# Shaping a minibinder interface on a peptidase C39 domain

The starting design is a 91-residue minibinder with an N-terminal loop leading into helices, and modelling finds no reliable way to seat it on its target. That target is a peptidase C39 domain-containing protein from Chloroflexota, possibly represented here by a single domain.

Target sequence: MPAPTILHDVSHVQQRHDGDCLAACVAMLLDSLDRHIAYAELVRLLRIRAYGAPASNVRLLSALDFDVTYSVTDLSGLEVLLRQGVCVILFVRTGELPYWAYSTDHALLCVGCDEQCFYVQDPHLNDGPIKVSRGDLELAWLEHDYRYATVKPR

Starting design: DRRYDRFYRRYDDDFESDEERREYYKYRFERKLAALERYFVLKKNGDIPDEEFRRVIRKIERALLEYGDLLGIDSRDVYRLIDRIYDRVMR

Here is the predicted structure of the unmutated complex.
Amino acid sequence: MPAPTILHDVSHVQQRHDGDCLAACVAMLLDSLDRHIAYAELVRLLRIRAYGAPASNVRLLSALDFDVTYSVTDLSGLEVLLRQGVCVILFVRTGELPYWAYSTDHALLCVGCDEQCFYVQDPHLNDGPIKVSRGDLELAWLEHDYRYATVKPR
Amino acid sequence: DRRYDRFYRRYDDDFESDEERREYYKYRFERKLAALERYFVLKKNGDIPDEEFRRVIRKIERALLEYGDLLGIDSRDVYRLIDRIYDRVMR
């Protein structure tokens, strides 16, 4: 066990509708920060439509008392954020993820890592977190240029 | 059960020109080449299990061929690029 396991305690939230993945990720992230916003209010704030929302809509949370990052990084940058206690929203293409049956654009929340895997809360699932190999996660994430978001209290 | 969780970047759905579209495909192709090189380095340093390495490299190769086709790059030229990166890192 060369590297310690990092795993943040995040309660799972399943998305209520197919377009809600970002809202569910934000709900989980805010809950981990003890900053509760009702799921339906998150859907409204993020301007989520039946078919989803642009990933950049995560920035709309800046109108509240949050500092929002919406940027790109790499696996090393993701690890640094996780070691700092930060859960990270990742924007991915699901066809590269072994537990997905089809390919779509999706948001999931990274909550930990170990030497060979990342731990993710995927709003598509009814429970989490799950382990995804570093290679599988990277290839899914690369399809969206390692795009990520973080939300912190201001 | 699956629905398209939509989020978009202009380059995926709403390119203003063929040049913008081609620049996007080129950028993605170059990102895949960078990932390939990174995985060759991991393999050289013994930092990745053999099975994971083979699986990831096959996925990257497939993606390079797909983006290459969109860019008009012959599969033989894609393999030459892969070989050149391999030679630079592994040999």
């Amino acid at each position: 066990m060369p590297a310690p396991t990092i795993l943040h305690d995040v309660s799972h939230v399943q998305q209520r509708h197919d377009g809600d993945c970002l809202a569910a990720c934000v709900a989980m992230l805010l809950d981990s920060l003890d900053r509760h916003i009702a799921y339906a209010e998150l859907v409204r704030l993020l301007r989520i439509r039946a078919y989803g929302a642009p990933a950049s809509n995560v920035r709309l949370l800046s109108a509240l008392d949050f500092d929002v990052t919406y940027s790109v990084t790499d696996l090393s940058g993701l690890e640094v954020l996780l070691r700092q206690g930060v859960c990270v929203i990742l924007f991915v293409r699901t066809g590269e993820l072994p537990y997905w049956a089809y390919s779509t654009d999706h948001a999931l929340l990274c909550v930990g890592c170990d030497e060979q895997c990342f731990y993710v809360q995927d709003p598509h699932l009814n429970d989490g977190p799950i382990k995804v190999s570093r290679g599988d996660l990277e290839l899914a994430w690369l399809e969206h240029d390692y795009r990520y978001a973080t939300v912190k209290p201001r | 059960d699956r629905r398209y969780d939509r989020f978009y970047r202009r380059y995926d759905d709403d390119f203003e020109s063929d040049e913008e579209r081609r620049e996007y495909y080129k950028y993605r192709f170059e990102r895949k080449l960078a990932a390939l090189e990174r995985y060759f380095v991991l393999k050289k340093n013994g930092d990745i299990p053999d099975e994971e390495f083979r699986r990831v490299i096959r996925k990257i190769e497939r993606a390079l061929l797909e983006y290459g086709d969109l860019l008009g790059i012959d599969s033989r030229d894609v393999y030459r690029l892969i070989d050149r990166i391999y030679d630079r890192v592994m040999r």

All structures and binding changes described here are computed predictions, not measurements. Each mutant is made from the best design so far, and mutations always refer to the binder.

## The helices and the N-terminal loop

The first mutant, Glu52→Ile + Lys59→Leu, replaces charged second-helix residues, whose partners are undefined, with hydrophobic ones. Where these mutations are made, predicted affinity slips. The binder still lacks a dependable placement, so contacts cannot explain the loss. The starting design stays.

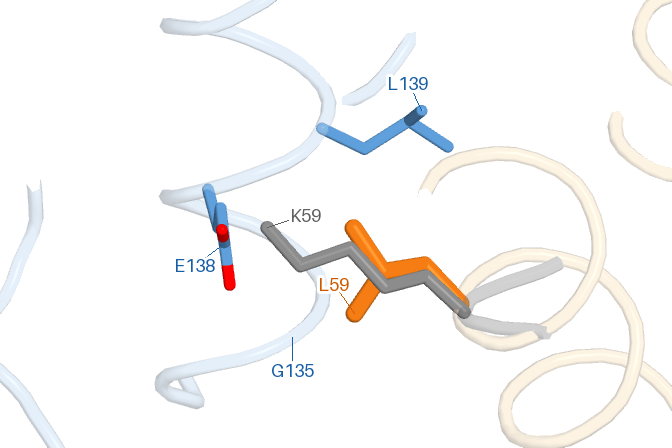
Lys59→Leu near target Gly135, Glu138 and Leu139, with the old binder overlaid on the new pose, the old side chain gray, the new one orange and target residues blue. In every panel, a dashed line is a polar contact in that particular model; only those that persist from model to model count as bonds in the text.

Tyr8→Met + Lys32→Arg + Asp74→Ser also alters residues with no assignable partners. Here the combination raises predicted binding and is carried forward. The binder now has a defined seat: Arg32 forms a salt bridge with target Asp145, lies against target Leu142 and hydrogen-bonds to its backbone. Met8 grazes the target loop around Ala53, while Ser74 finds no lasting partner. Arginine plausibly suits this acidic patch, although its contribution is not isolated.

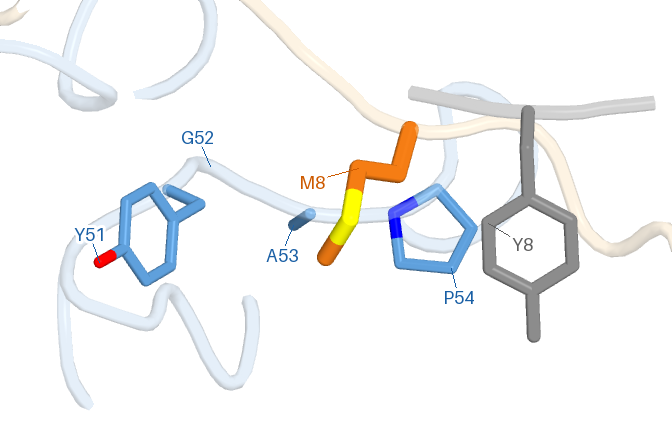
Tyr8→Met beside target Tyr51, Gly52, Ala53 and Pro54.

Arg9→Gly + Ala35→Val changes an arginine that brushes target Pro54 and an alanine that just reaches target Glu138, Leu142 and Tyr146. The predicted effect on binding is favorable, and both mutations are kept. The binder shifts, resting Val35 and Arg31 on target Leu142 and Ile60 on target Leu139, while Arg31 loses a hydrogen bond to the backbone of target Thr73. Better coverage of the leucines probably outweighs that loss.

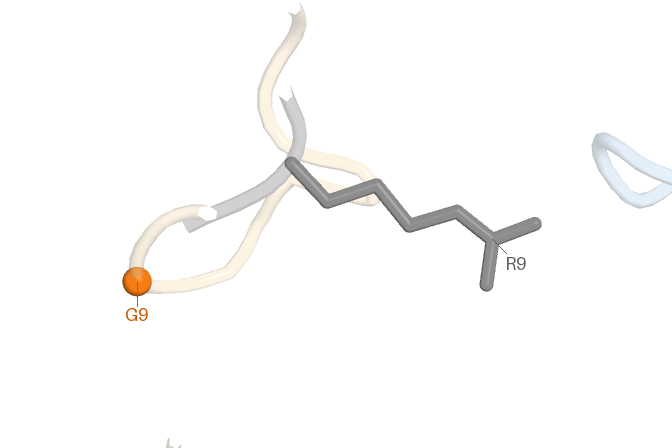
Arg9→Gly, with the old binder overlaid on the new pose.

In Tyr4→His + Tyr39→Gln, Tyr4 has no stable partner, whereas Tyr39 lies against target Glu138 and hydrogen-bonds to it. Compared with the best design so far, this mutant ranks far lower for predicted binding and is dropped. His4 only skims target Pro54, and Gln39 target Gly135. The binder moves, making some new contacts but parting Val35 from target Leu142 and Val56 from target Leu139. Glutamine probably lacks the reach and flat surface that tyrosine supplies at position 39.

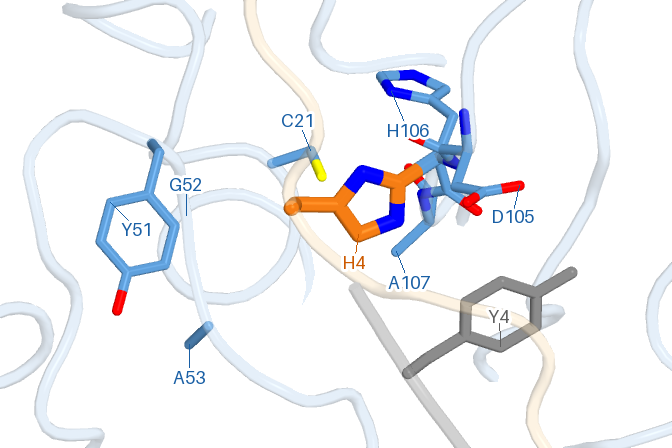
Tyr4→His near target Cys21, Tyr51, Asp105 and His106, with the old binder overlaid on the new pose.

Leu64→Ala + Glu66→Arg alters second-helix residues with no persistent target contact. With these mutations, the complex is predicted to form more readily, and both are retained. Neither new side chain engages the target at this stage, but the binder repositions. Its Phe7 settles against target Phe91, Asp105 and His106, while its Arg28 loses a salt bridge to target Glu143. The benefit appears indirect.

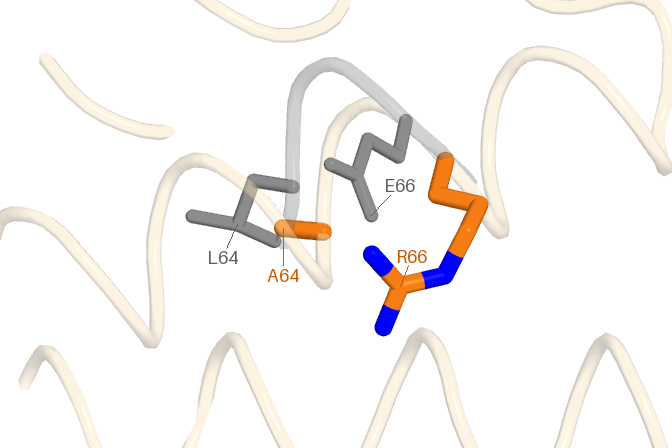
Leu64→Ala + Glu66→Arg, with no target residue near enough to draw.

## The loop and the contacts around target Gly135 and Glu138

Tyr4→Met + Arg38→Tyr replaces a ring now resting on target Tyr51 and an arginine paired with target Glu138. Predicted affinity falls sharply, and the mutant is set aside. Met4 merely grazes target Thr104, and Tyr38 has no steady partner. Neutral tyrosine cannot replace the salt bridge, a likely cost alongside the lost loop packing.

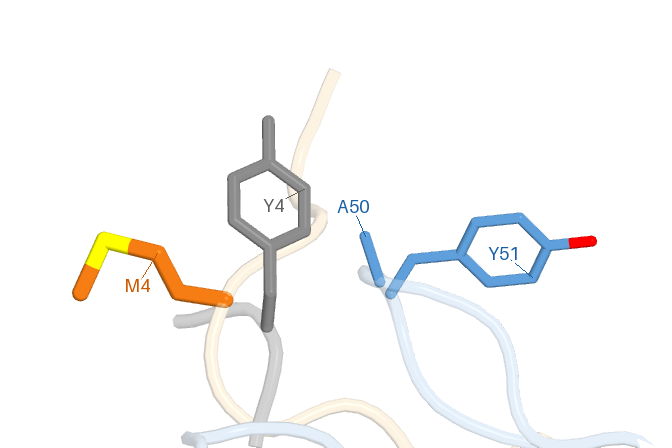
Tyr4→Met beside target Ala50 and Tyr51.

Asp5→Gln + Arg6→Lys changes an aspartate that brushes target Thr104 and an arginine that leans on target Asp105. Here predicted binding holds about steady, and the best design so far is unchanged. Neither replacement keeps a stable contact, suggesting that these particular interactions contribute little.

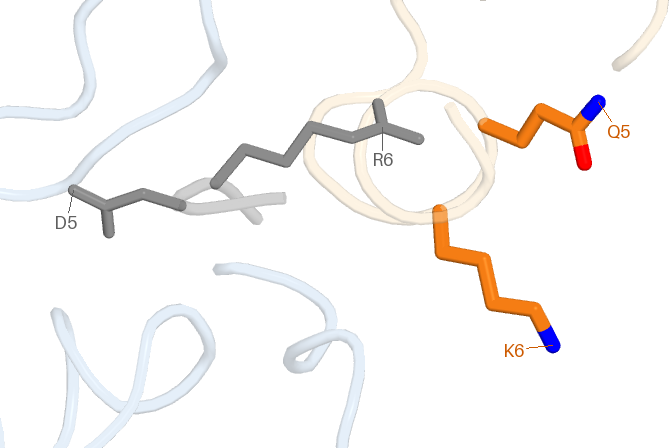
Asp5→Gln + Arg6→Lys, with the old binder overlaid on the new pose.

Next comes Phe7→Met + Glu52→Gln. Phe7 nestles among target Pro54, Ala55, Phe91, Asp105, His106 and His144, while Glu52 hydrogen-bonds to target Ser133 and the backbone of target Gly135. The computed effect on binding is strongly unfavorable, and neither mutation is kept. Met7 makes only glancing contacts, Gln52 retains just the serine bond, and binder Tyr24 loses its hydrogen bond to target Asp145. Both the missing ring and the missing carboxylate, a strong hydrogen-bond acceptor, may matter.

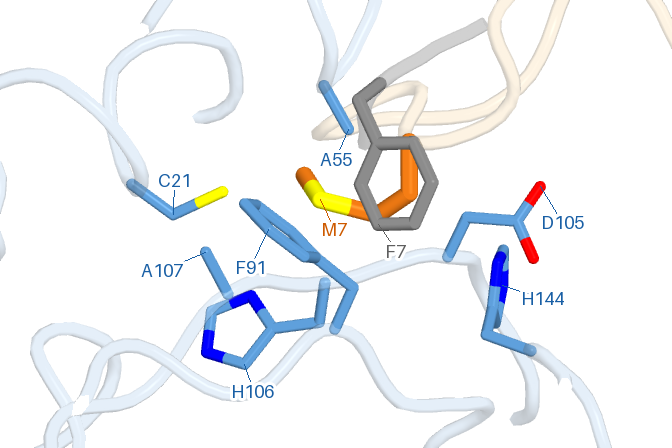
Phe7→Met among target Ala55, Phe91, Asp105, His106 and His144.

Asp1→Arg + Arg38→Ala + Glu52→Asp changes an unengaged terminal residue, the arginine paired with target Glu138, and the glutamate bonded to target Ser133 and Gly135. This mutant ranks far below the best design so far for predicted binding and is discarded. None of the new residues holds a target contact. Aspartate keeps the charge at position 52 but is apparently too short, and alanine cannot form the salt bridge.

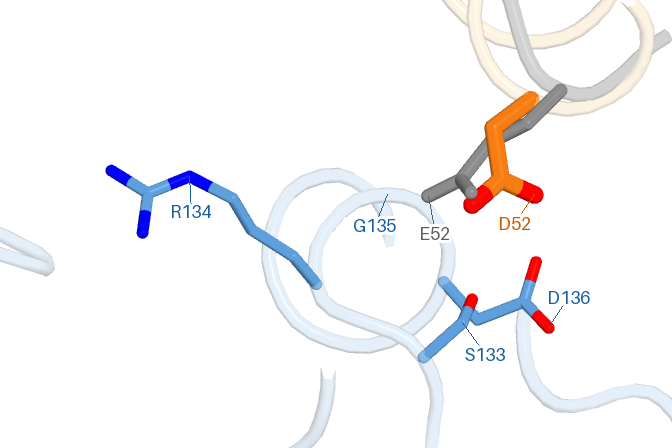
Glu52→Asp beside target Ser133, Arg134, Gly135 and Asp136.

## The acidic patch at target Glu143 and Asp145

In Gly9→Val + Arg28→Phe, the glycine lightly touches target Asp105, while the arginine pairs with target Asp145 and hydrogen-bonds to the backbone of target Glu143. With these mutations, the complex is expected to form far less readily, and they are not adopted. The binder can no longer be placed reliably. Phenylalanine cannot make arginine's polar interactions, and valine may also restrict the loop.

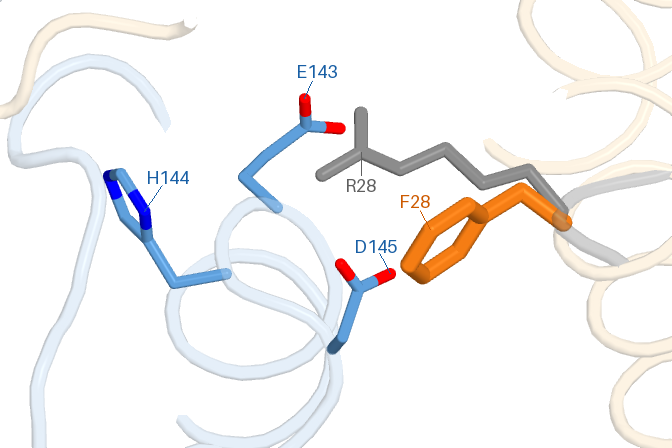
Arg28→Phe near target Glu143, His144 and Asp145, with the mutant overlaid on the earlier pose.

Arg28→Phe + Arg32→Glu removes the same Arg28 side chain and also replaces Arg32, which now pairs with target Glu143 while holding target Leu142. Modelled affinity drops steeply, so both arginines stay. Again no trustworthy placement emerges. Removing positive charges and bringing a carboxylate toward an acidic surface probably replaces attraction with repulsion.

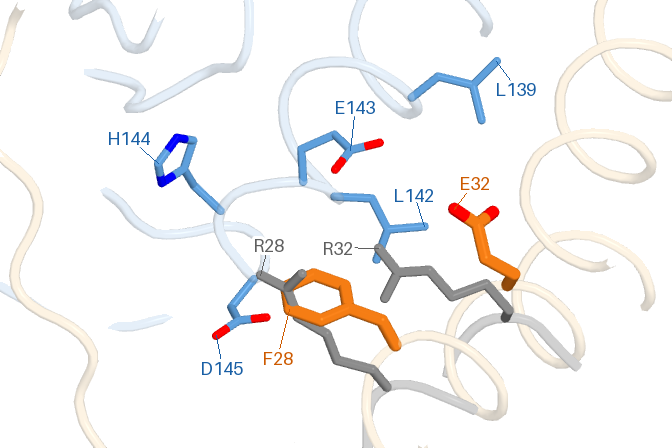
Arg28→Phe + Arg32→Glu near target Leu139, Leu142, Glu143 and Asp145.

## Target Leu139 and Leu142 and the edges of the interface

Lys59→Gly + Ile60→Leu changes residues that both rest on target Leu139, with the lysine also bridging to target Glu96. Here the pair raises predicted binding and is carried forward. Leu60 keeps the leucine contact, while Gly59 scarcely reaches either former partner. Binder Tyr39 and Glu52 now press against target Gly135, and Glu52 also against target Ser133, although Val56 leaves target Leu139. A closer fit nearby may compensate for the lost salt bridge.

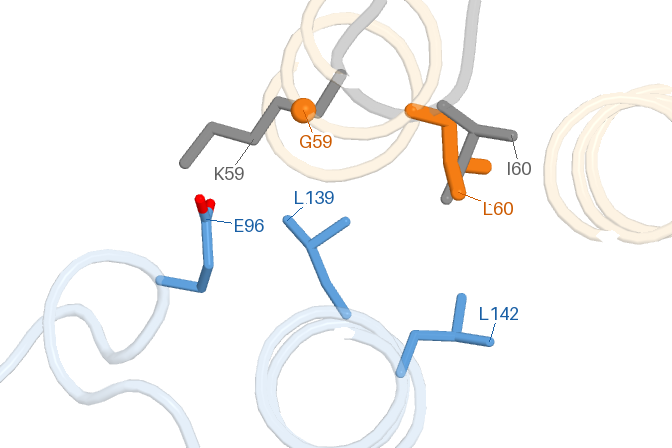
Lys59→Gly + Ile60→Leu beside target Glu96, Leu139 and Leu142.

Arg31→Tyr + Asp69→Ser replaces an arginine lying across target Leu142 and Tyr146 and an aspartate with no lasting partner. The predicted effect on binding is unfavorable, and the mutant is dropped. Tyr31 covers the same target residues and Ser69 remains unengaged, so the contacts do not explain the decline.

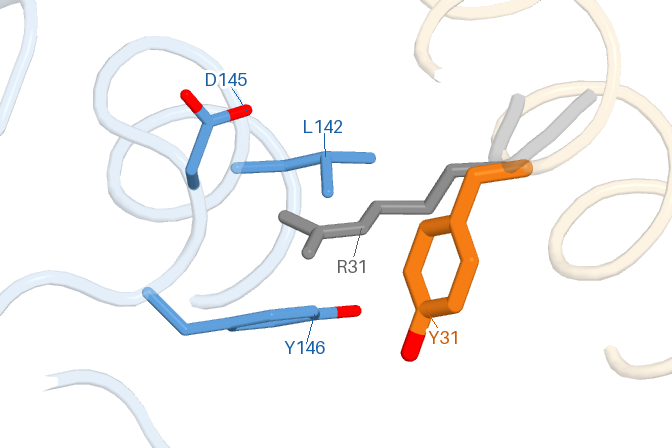
Arg31→Tyr beside target Leu142, Asp145 and Tyr146.

Phe7→Tyr + Arg31→Tyr repeats the exchange at position 31 and adds a hydroxyl to Phe7, which by now only brushes target Ala53, Pro54 and Asp105. Against the best design so far, this mutant ranks far lower for predicted binding and is not kept. Tyr31 again preserves its contacts, while Tyr7 lies against target Tyr51. The larger loss suggests that the hydroxyl disturbs the loop's fit, though neither mutation is tested alone.

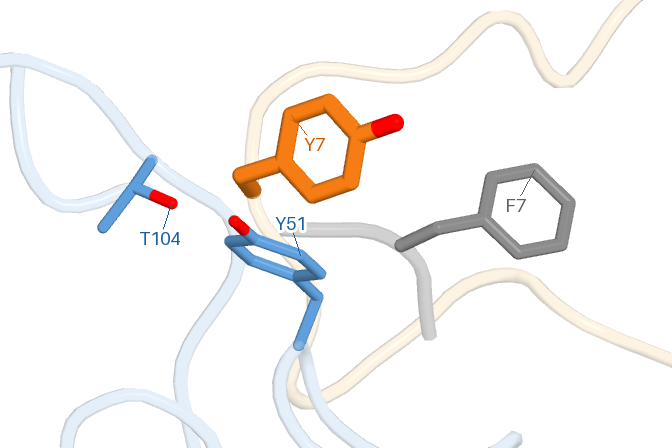
Phe7→Tyr near target Tyr51 and Thr104, with the old binder overlaid on the new pose.

Arg28→Lys + Glu37→Arg alters the arginine holding target Glu143 and Asp145, along with a glutamate that has no stable contact. With these mutations, the complex is predicted to form less readily, and neither is retained. Lys28 makes the same kinds of bonds and Arg37 finds no partner, leaving the cause unclear. Lysine's smaller charged group may reproduce arginine's bonding geometry imperfectly.

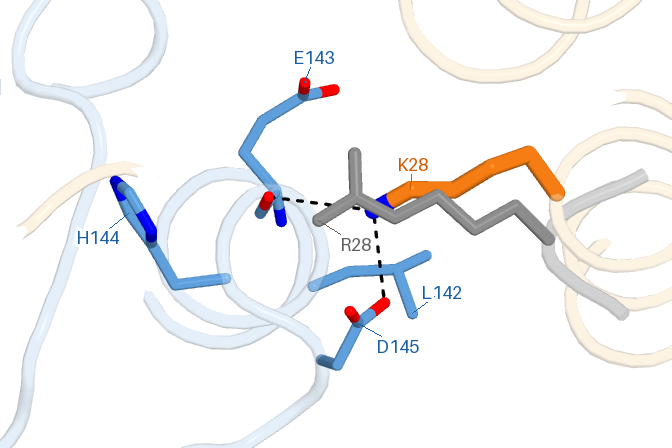
Arg28→Lys beside target Leu142, Glu143, His144 and Asp145.

In Tyr4→Met + Tyr11→Ser, Tyr4 now skims target Asp18, Tyr102 and Thr104, while Tyr11 has no persistent partner. Where these mutations are made, predicted affinity slips, so both tyrosines stay. Met4 fits against target Cys21 and Asp105, and Ser11 stays unengaged. These contacts do not account for the loss, which might reflect a change in the loop's preferred shape.

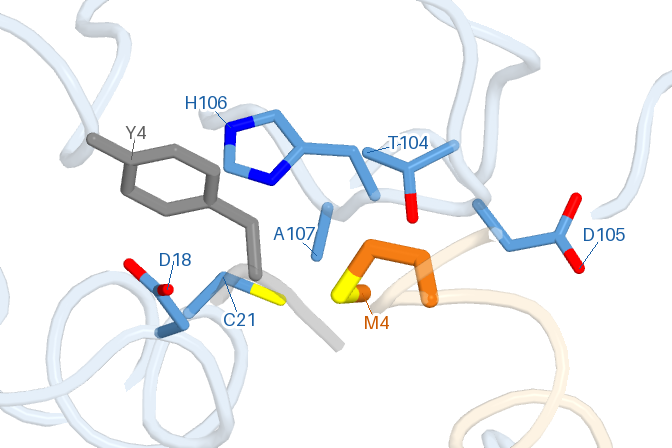
Tyr4→Met near target Asp18, Cys21, Thr104 and Asp105, with the old binder overlaid on the new pose.

## The whole interface

The best design overall carries Tyr8→Met + Arg9→Gly + Lys32→Arg + Ala35→Val + Lys59→Gly + Ile60→Leu + Leu64→Ala + Glu66→Arg + Asp74→Ser. It is predicted to bind far better than the start, with a confidently modelled interface.

Final design: DRRYDRFMGRYDDDFESDEERREYYKYRFERRLAVLERYFVLKKNGDIPDEEFRRVIRGLERAALRYGDLLGISSRDVYRLIDRIYDRVMR

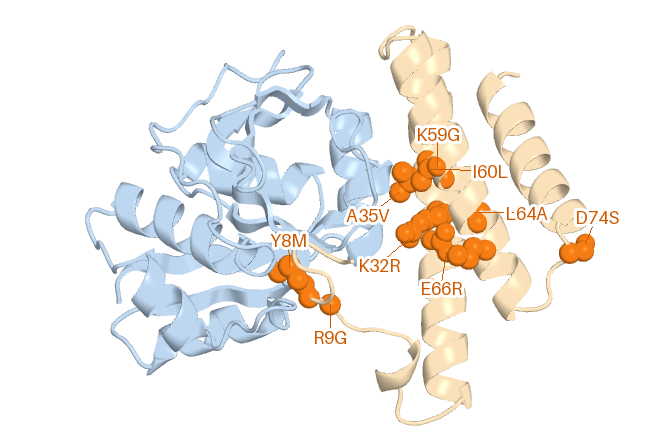
The final complex, with the target pale blue, the binder pale orange and side chains that differ from the start as orange spheres.

The predictions favor a binder that covers the target's leucines and surrounds them with complementary charge. Binder Val35 and the long side chains of Arg31 and Arg32 cover target Leu142, while Leu60 covers target Leu139. Binder arginines at 28, 32 and 38 pair with target Asp145, Glu143 and Glu138, respectively. In the final model, those at 55, 62 and 66 also reach target Asp136, Glu96 and Glu143.

The favored hydrogen-bonding residues are binder Tyr24 for target Asp145, Tyr39 for target Glu138, and Glu52 for target Ser133 and Gly135. The binder's loop adds contacts through positions 3, 5, 6 and 8, although its partners vary between designs.

Because every mutant combines mutations, these preferences are inferences. The predictions argue against removing the arginines at 28, 31, 32 and 38, shortening or neutralizing Glu52, or replacing Tyr4, Phe7 or Tyr39. They favor keeping side-chain length and shape as well as charge at these positions, even where a substitution looks conservative.